# Side-chain replacements in a minibinder against a CBS domain-containing protein

The target was a CBS domain-containing protein from Bacillales.

Target sequence: MKVTEMMTSNVACCEPESKIQEAAQKMRELDVGVIPVCDNDQLVGVVTDRDVVINGVAHDIPVDAQVSQIMSTDIVTGNCNMLVEEAAELMAEHQVRRLPIVENDQLVGIVSLGDLAVNEQTGRRAGDTLEDISYPSEPNYK

Starting binder sequence: SPYRYKIFEFELDGRRYYALARRPRGSESYSDLQVMMVFDENGNELSREEARETVRRAREARR

A model of the two together, with the target as the first chain:
């Protein structure tokens, strides 16, 4: 299964000139920790709830400042031909919970690790293996 | 990547959960599987404490 078969294609974005407060409001409305930042339909960054706290509030950046001042530009992305299993592995390796899907540098969708996890083609029953699974200390995902 | 990642489905109290787990690449031992995250049936991530408790209870319920 390709990520395009399960991605959210009507993605709520903001612009580099959008206010930090507007991005935070979208995060609350959509119950997400990341909002893509697009300039002329091209993905130029993402703004995360962590960016708002660490790059914004911690540096006394007011909430009416532009998201471009605090956004992340080192973006992990997928492509339309990526399989869901490949996307899940990429997201786990880079510790990201949401993966923008781009085609010709344009944002065409976004997948969440939770949606990939509940998909029947990526899941396996944990029958006899559940007894041997341990729960380690985990890193934070962004 | 030094790890292989897998997603496992399990049930607790009639509800489905999904675990993202990993093990070192080249290991085939189930005891090397470590749960990184747990999601509910709607894809919502459980807190770290809830995930530990849910896995513990699911393992206990299978005895």
């Amino acid at each position: 299964m390709k990520v395009t078969e399960m991605m959210t294609s009507n993605v709520a974005c903001c612009e580099p000139e959008s206010k930090i407060q507007e991005a935070a409001q979208k995060m609350r409305e959509l119950d997400v920790g990341v909002i893509p930042v697009c300039d002329n339909d091209q993905l130029v960054g993402v703004v995360t709830d962590r960016d708002v706290v660490i790059n914004g509030v911690a540096h006394d950046i007011p909430v009416d400042a532009q998201v471009s001042q605090i956004m992340s530009t080192d973006i992990v992305t997928g492509n339309c031909n990526m399989l869901v299993e490949e996307a899940a592995e990429l997201m786990a390796e880079h510790q990201v919970r949401r993966l923008p899907i781009v085609e010709n540098d344009q944002l065409v969708g976004i997948v969440s690790l939770g949606d990939l996890a509940v998909n029947e083609q990526t899941g396996r029953r944990a029958g006899d293996t559940l007894e041997d699974i341990s729960y380690p200390s985990e890193p934070n995902y962004k | 990547s030094p790890y292989r990642y897998k997603i496992f489905e399990f049930e607790l109290d009639g509800r489905r959960y999904y675990a993202l787990a990993r093990r070192p690449r080249g290991s085939e031992s189930y005891s090397d599987l470590q749960v990184m995250m747990v999601f509910d049936e709607n894809g919502n991530e459980l807190s770290r404490e809830e995930a530990r408790e849910t896995v513990r209870r699911a393992r206990e319920a299978r005895r």

All structures and outcomes here were predicted computationally, and none was tested by experiment.

## 1. F39H

In the binder's third strand, F39 rested against target L113, G114 and A117. For F39H, predicted binding was lower. The variant could not be placed reliably on the target, suggesting that this nonpolar patch suited a phenyl ring better than a smaller, polar imidazole. The starting design remained the parent sequence, the basis for the next replacement and its comparison.

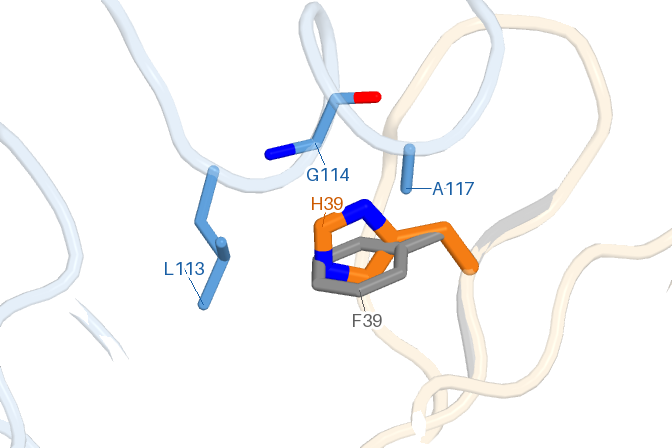
F39H overlaid on the starting pose, with the old side chain in gray, the new one in orange, and target L113, G114 and A117 in blue. Throughout, dashed lines are the polar contacts of just the one model drawn; the description keeps to bonds found in a majority of the models.

## 2. R59K

The binder's helical R59 touched target L130 and E131 and hydrogen-bonded to their backbone and that of I133. Following R59K, the binder was predicted to bind about as strongly as before. Lysine kept the L130 contact and the I133 bond, so the other bonds probably contributed little. The parent sequence was unchanged.

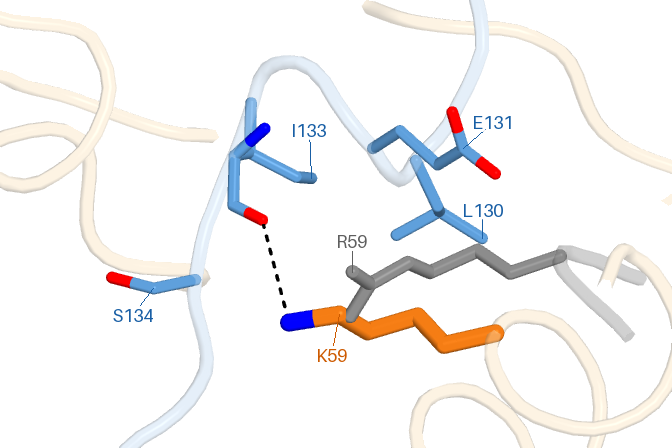
R59K beside target L130, E131, I133 and S134.

## 3. R62H

Farther along the helix, R62 contacted target G127 and L130, bonded to the G127 backbone and formed a salt bridge with D128. R62H appeared to have no effect on modelled binding and was not kept. Histidine hydrogen-bonded to target G127 and D128 and touched E131, perhaps compensating for the lost charge pair.

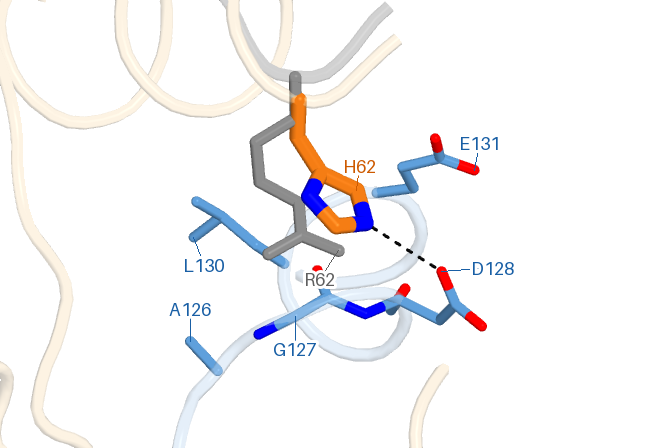
R62H with target G127, D128, L130 and E131.

## 4. N42K

Binder loop residue N42 only grazed target D115. Once N42K was introduced, the binder was expected to bind as before. Lysine merely brushed target D115 and V118, apparently too peripheral to form a useful salt bridge. The parent sequence stood.

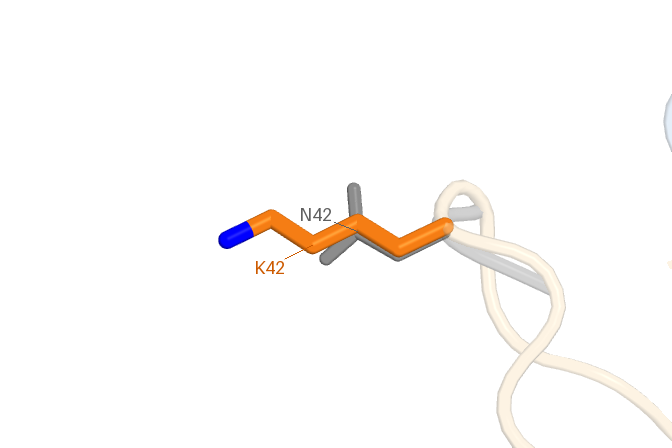
N42K in its binder loop.

## 5. I7F, E9Y and R59K

In the binder's first strand, I7 lay against target A117, T122 and G123, while E9 paired through its backbone with target R124 and A126. R59 met target L130, E131 and I133. For I7F, E9Y and R59K together, predicted binding was higher, and the variant became the parent sequence.

F7 now reached target A88 and L116. Y9 preserved the backbone pairing and lay along target G123, R124 and R125. Since R59K alone had been neutral, the broader surfaces of the aromatic rings were the likely cause, although their shares could not be separated.

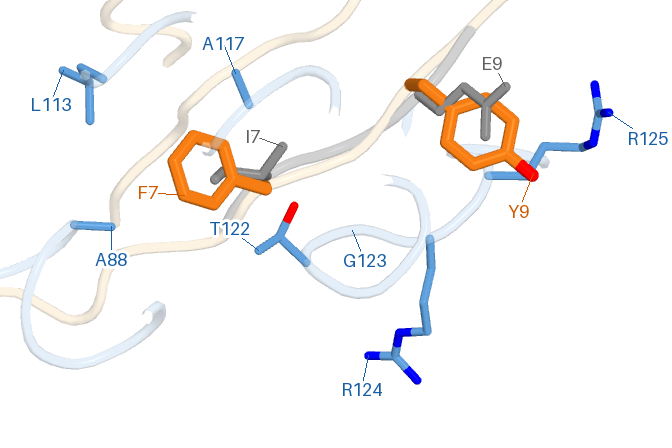
I7F and E9Y among target A88, A117 and T122 through R125.

## 6. Y18H

Y18, in the binder's second strand, sat against target A117 and V118. Following Y18H, the binder was predicted to bind more strongly, and the replacement was carried forward. Histidine retained those contacts and added a hydrogen bond to the A117 backbone. Its shorter ring plausibly placed a polar atom where the tyrosine hydroxyl could not.

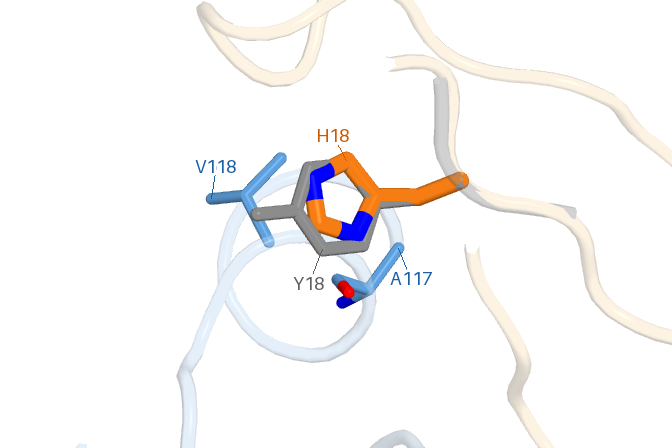
Y18H next to target A117 and V118.

## 7. F7I, Y9E and Y30G

Binder F7 touched target A88, L116, A117 and T122, Y9 covered target G123 through R125, and loop residue Y30 met target T129 and D132. In the prediction, F7I, Y9E and Y30G appeared to impair binding severely, and the parent sequence was retained.

I7 touched only A117, E9 kept only a backbone bond to target A126, and G30 scarcely reached the target. Loss of the first strand's aromatic packing was a likely cause, though glycine may also have loosened the loop.

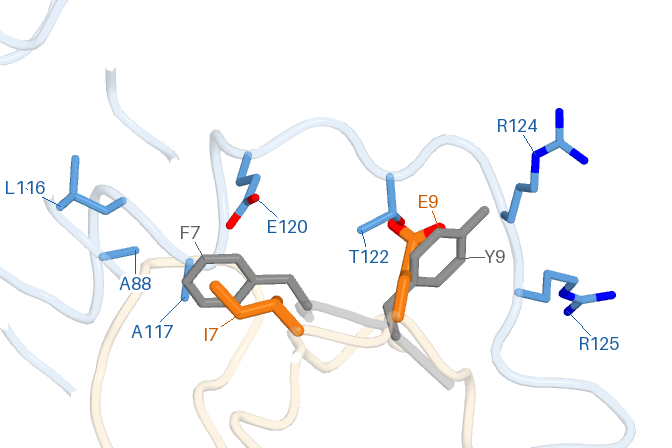
F7I and Y9E with target A88, L116, A117, T122, R124 and R125.

## 8. E11D

E11, in the binder's first strand, formed a salt bridge with target R125. With E11D in place, computed binding was much as before. The shorter aspartate kept the bridge, suggesting that either length could present the charge. The replacement was not taken up at this step.

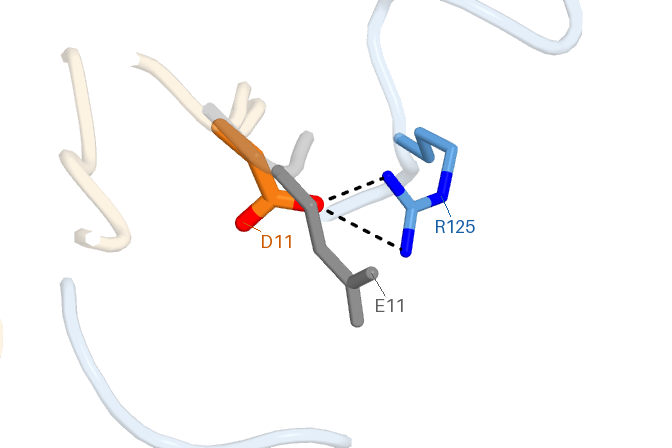
E11D beside target R125.

## 9. G43Y

Binder loop residue G43 made only glancing contact with target G114 and V118. For G43Y, predicted binding was far lower, leaving the parent sequence unchanged. No dependable bound arrangement emerged. The ring may have lacked room, or the loop may have needed backbone angles that favor glycine.

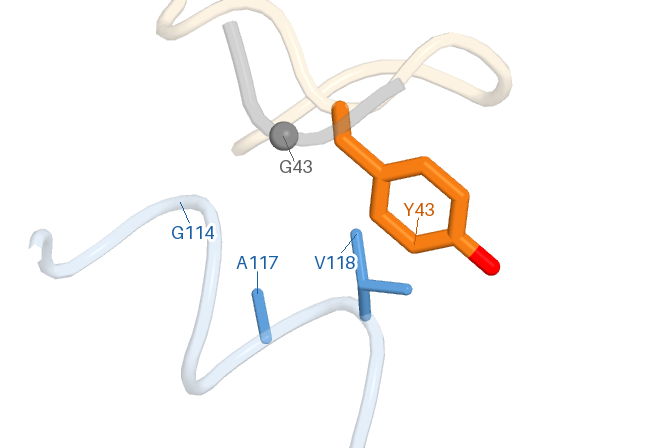
G43Y near target G114, A117 and V118.

## 10. S1Y, R48Y and A58L

The binder's S1 hydrogen-bonded to target E89 and E93. In its helix, R48 had no consistent partner and A58 grazed target L130. Following S1Y, R48Y and A58L, the binder was predicted to bind more weakly, and the variant was set aside.

Y1 touched target E93, Y48 met S137 and E138, and L58 reached I133. However, the serine's hydrogen bonds disappeared, as did the bond from binder Y5 to target E93, and binder F10 and K59 left target L130. The new packing apparently failed to repay these losses.

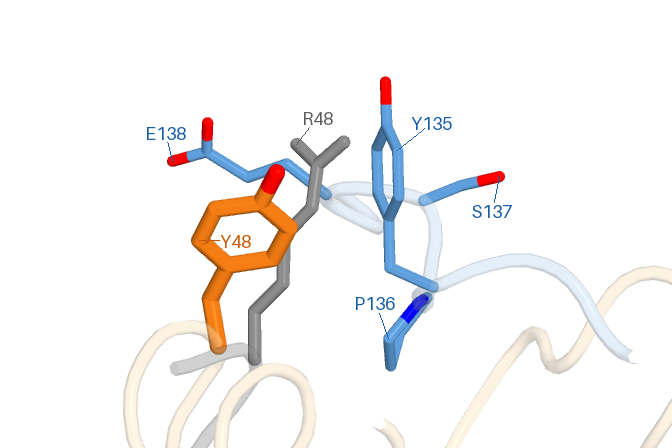
R48Y alongside target Y135 through E138.

## 11. Y30I, L33Y and D40P

In the binder's loops, Y30 touched target T129 and D132, L33 rested on target I133 and paired with the S134 backbone, and D40 skimmed target V118. Together, Y30I, L33Y and D40P appeared to weaken modelled binding greatly, and none was kept. The variant's placement was too uncertain for contacts to explain the result. Crowding at position 33 and backbone strain from proline were both possible.

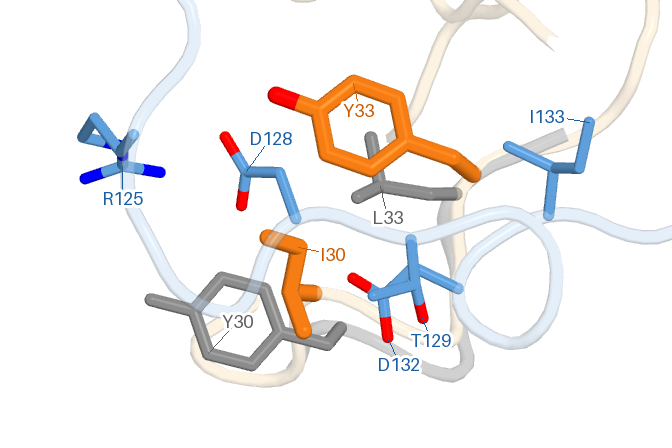
L33Y and Y30I with target T129, D132 and I133.

## 12. F39L

Binder F39 still covered target L113, G114 and A117. Once F39L was made, the binder was predicted to bind far more loosely, so the parent sequence kept phenylalanine. Leucine reached only A117. Hydrophobicity alone seemed insufficient: a broad, flat ring was probably needed to span the shallow surface around the target's glycine.

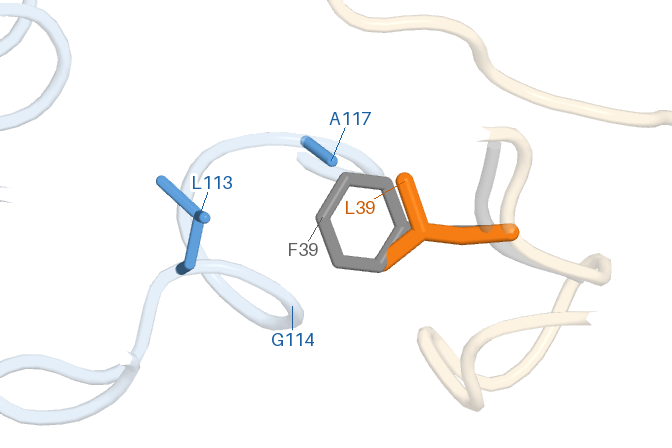
F39L facing target L113, G114 and A117.

## 13. Y30N

Binder Y30 leaned on target T129 and D132. For Y30N, predicted binding was steady, and the parent sequence stood. Asparagine touched the same residues, suggesting that this polar patch did not require an aromatic partner.

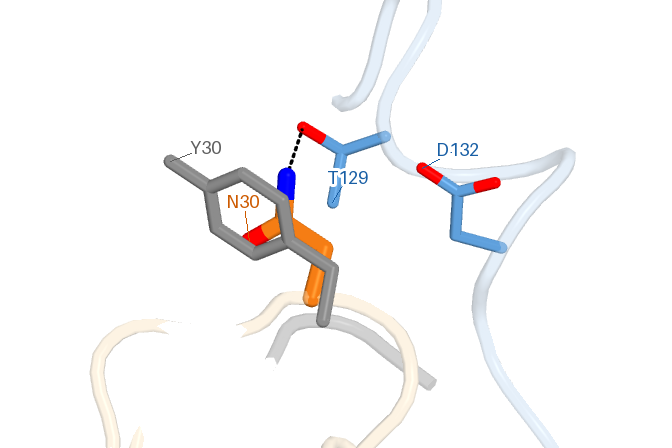
Y30N beside target T129 and D132.

## 14. E11D, A19M and A51G

Binder E11 paired with target R125, A19 in the second strand had no lasting target contact, and helical A51 grazed target Y135. Following E11D, A19M and A51G, the binder was predicted to bind more strongly, and this variant became the parent sequence.

D11 kept the salt bridge, G51 remained marginal, and M19 reached target I133. Binder F8 shifted from I133 to target R124 and T129, while binder R22 gained a salt bridge with target E93. Methionine's long, nonpolar side chain offered a plausible explanation, but A19M was not tested alone.

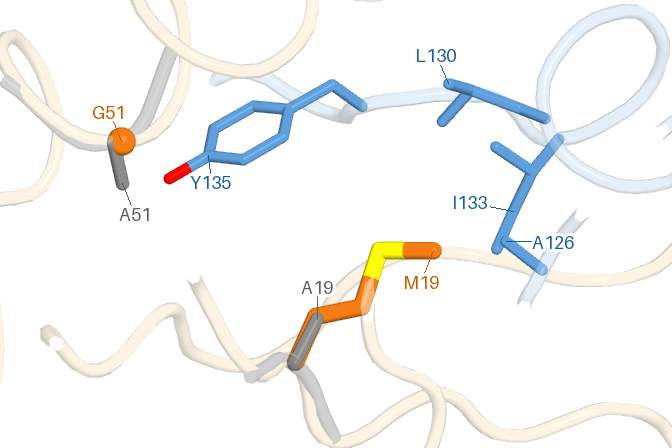
A19M and A51G with target A126, L130, I133 and Y135.

## 15. Y9Q, R16D and S47W

Binder Y9 lay along target G123 through R125, second-strand R16 sat near the like charge of R125, and loop residue S47 brushed target Y135. Y9Q, R16D and S47W appeared to impair computed binding sharply and were discarded.

Q9 kept the backbone pairing but lost the packing, D16 found no stable partner, and W47 touched target P136. The bridge from binder D11 to target R125 vanished, along with the backbone bond from binder V35 to target S134. These losses probably outweighed any relief of charge repulsion.

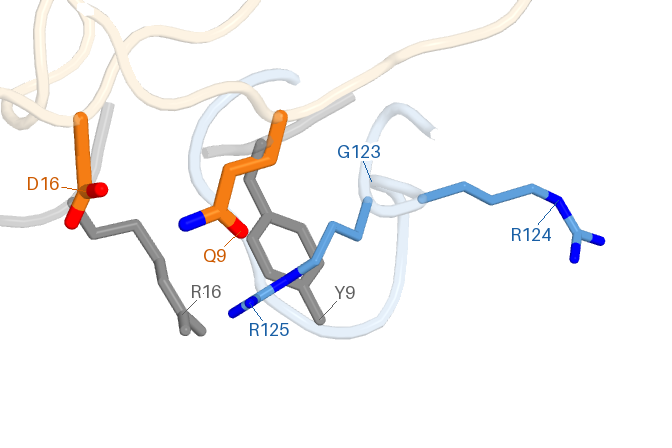
Y9Q and R16D near target G123, R124 and R125.

## 16. S1K, V35R and R62S

Binder S1 bonded to target E89 and E93. Third-strand V35 nestled against target I133 and Y135 while pairing with the S134 backbone, and R62 formed salt bridges with target D128 and E131. With S1K, V35R and R62S installed, the binder was expected to bind much more loosely, and the parent sequence was retained.

K1 and S62 hardly engaged the target, and R35 kept only its Y135 contact. A charge beside nonpolar I133 may have been costly, but several sites were disturbed at once.

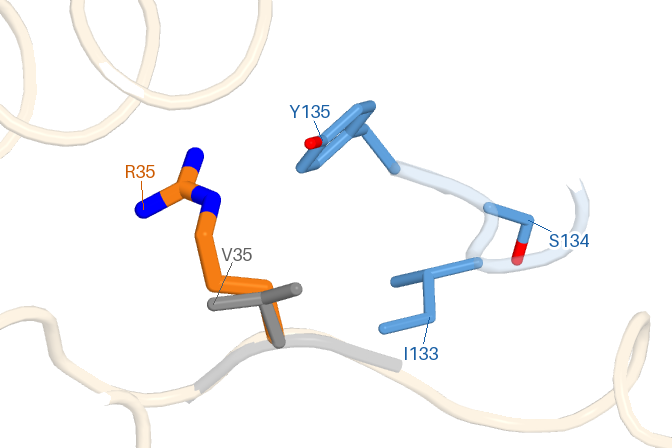
V35R with target I133, S134 and Y135.

## 17. Y9R, R22H and F39Y

Binder Y9 covered target G123 through R125, second-strand R22 engaged target E93 and the N140 backbone, and F39 rested on target L113, G114 and A117. For Y9R, R22H and F39Y, predicted binding was far lower, and the variant was not kept.

R9 preserved the backbone pairing but brought a positive charge near target R125. H22 bonded to N140 but lost the E93 salt bridge. Y39 kept the phenylalanine's contacts, though its hydroxyl may have been unfavorable there. Any of these could have contributed.

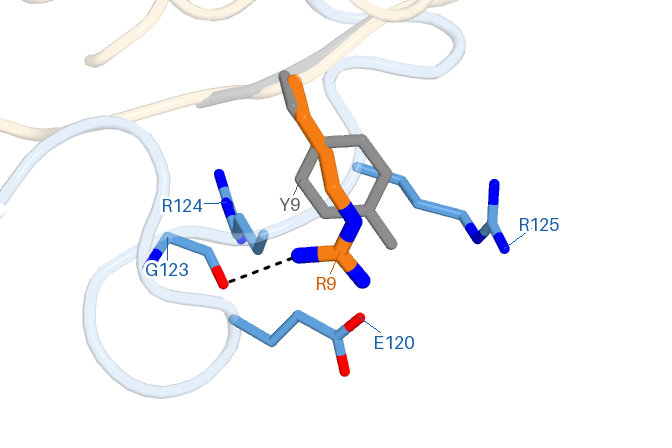
Y9R among target E120, G123, R124 and R125.

## The final design

The best design was variant 14, predicted to bind far better than the starting sequence. It carried I7F, E9Y, E11D, Y18H, A19M, A51G and R59K.

Final binder sequence: SPYRYKFFYFDLDGRRYHMLARRPRGSESYSDLQVMMVFDENGNELSREEGRETVRRAKEARR

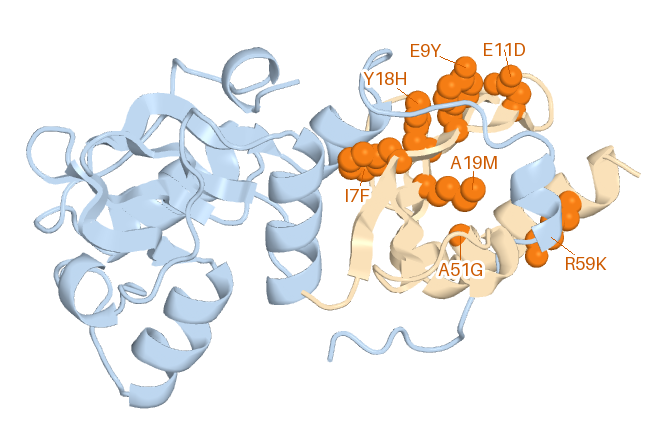
The final complex, with the target in pale blue, the binder in pale orange and the side chains that differ from the start as orange spheres.

## What the predictions favored

The predictions favored backbone pairing with the target's long loop, joining binder positions 7 and 9 to target R124 and A126, and positions 33 and 35 to target S134. Around this framework, the best design placed aromatic rings at 7 and 9 and nonpolar side chains at 19, 33 and 35 against target I133, although these positions were varied only in combinations. Single replacements gave the clearest preferences: phenylalanine at 39 over target L113, G114 and A117, and histidine at 18 to bond with the A117 backbone.

Polar contacts completed the modelled interface, with an acid at binder position 11 for target R125, and binder S1, Y5 and R22 facing target E89 and E93. Binder positions 30, 42, 59 and 62 each tolerated a different polar residue.

The predictions disfavored a smaller side chain at binder position 39 and tyrosine in place of G43. Less directly, they argued against removing the rings at 7 and 9, placing a charge at 35, or trading established hydrogen bonds for added bulk.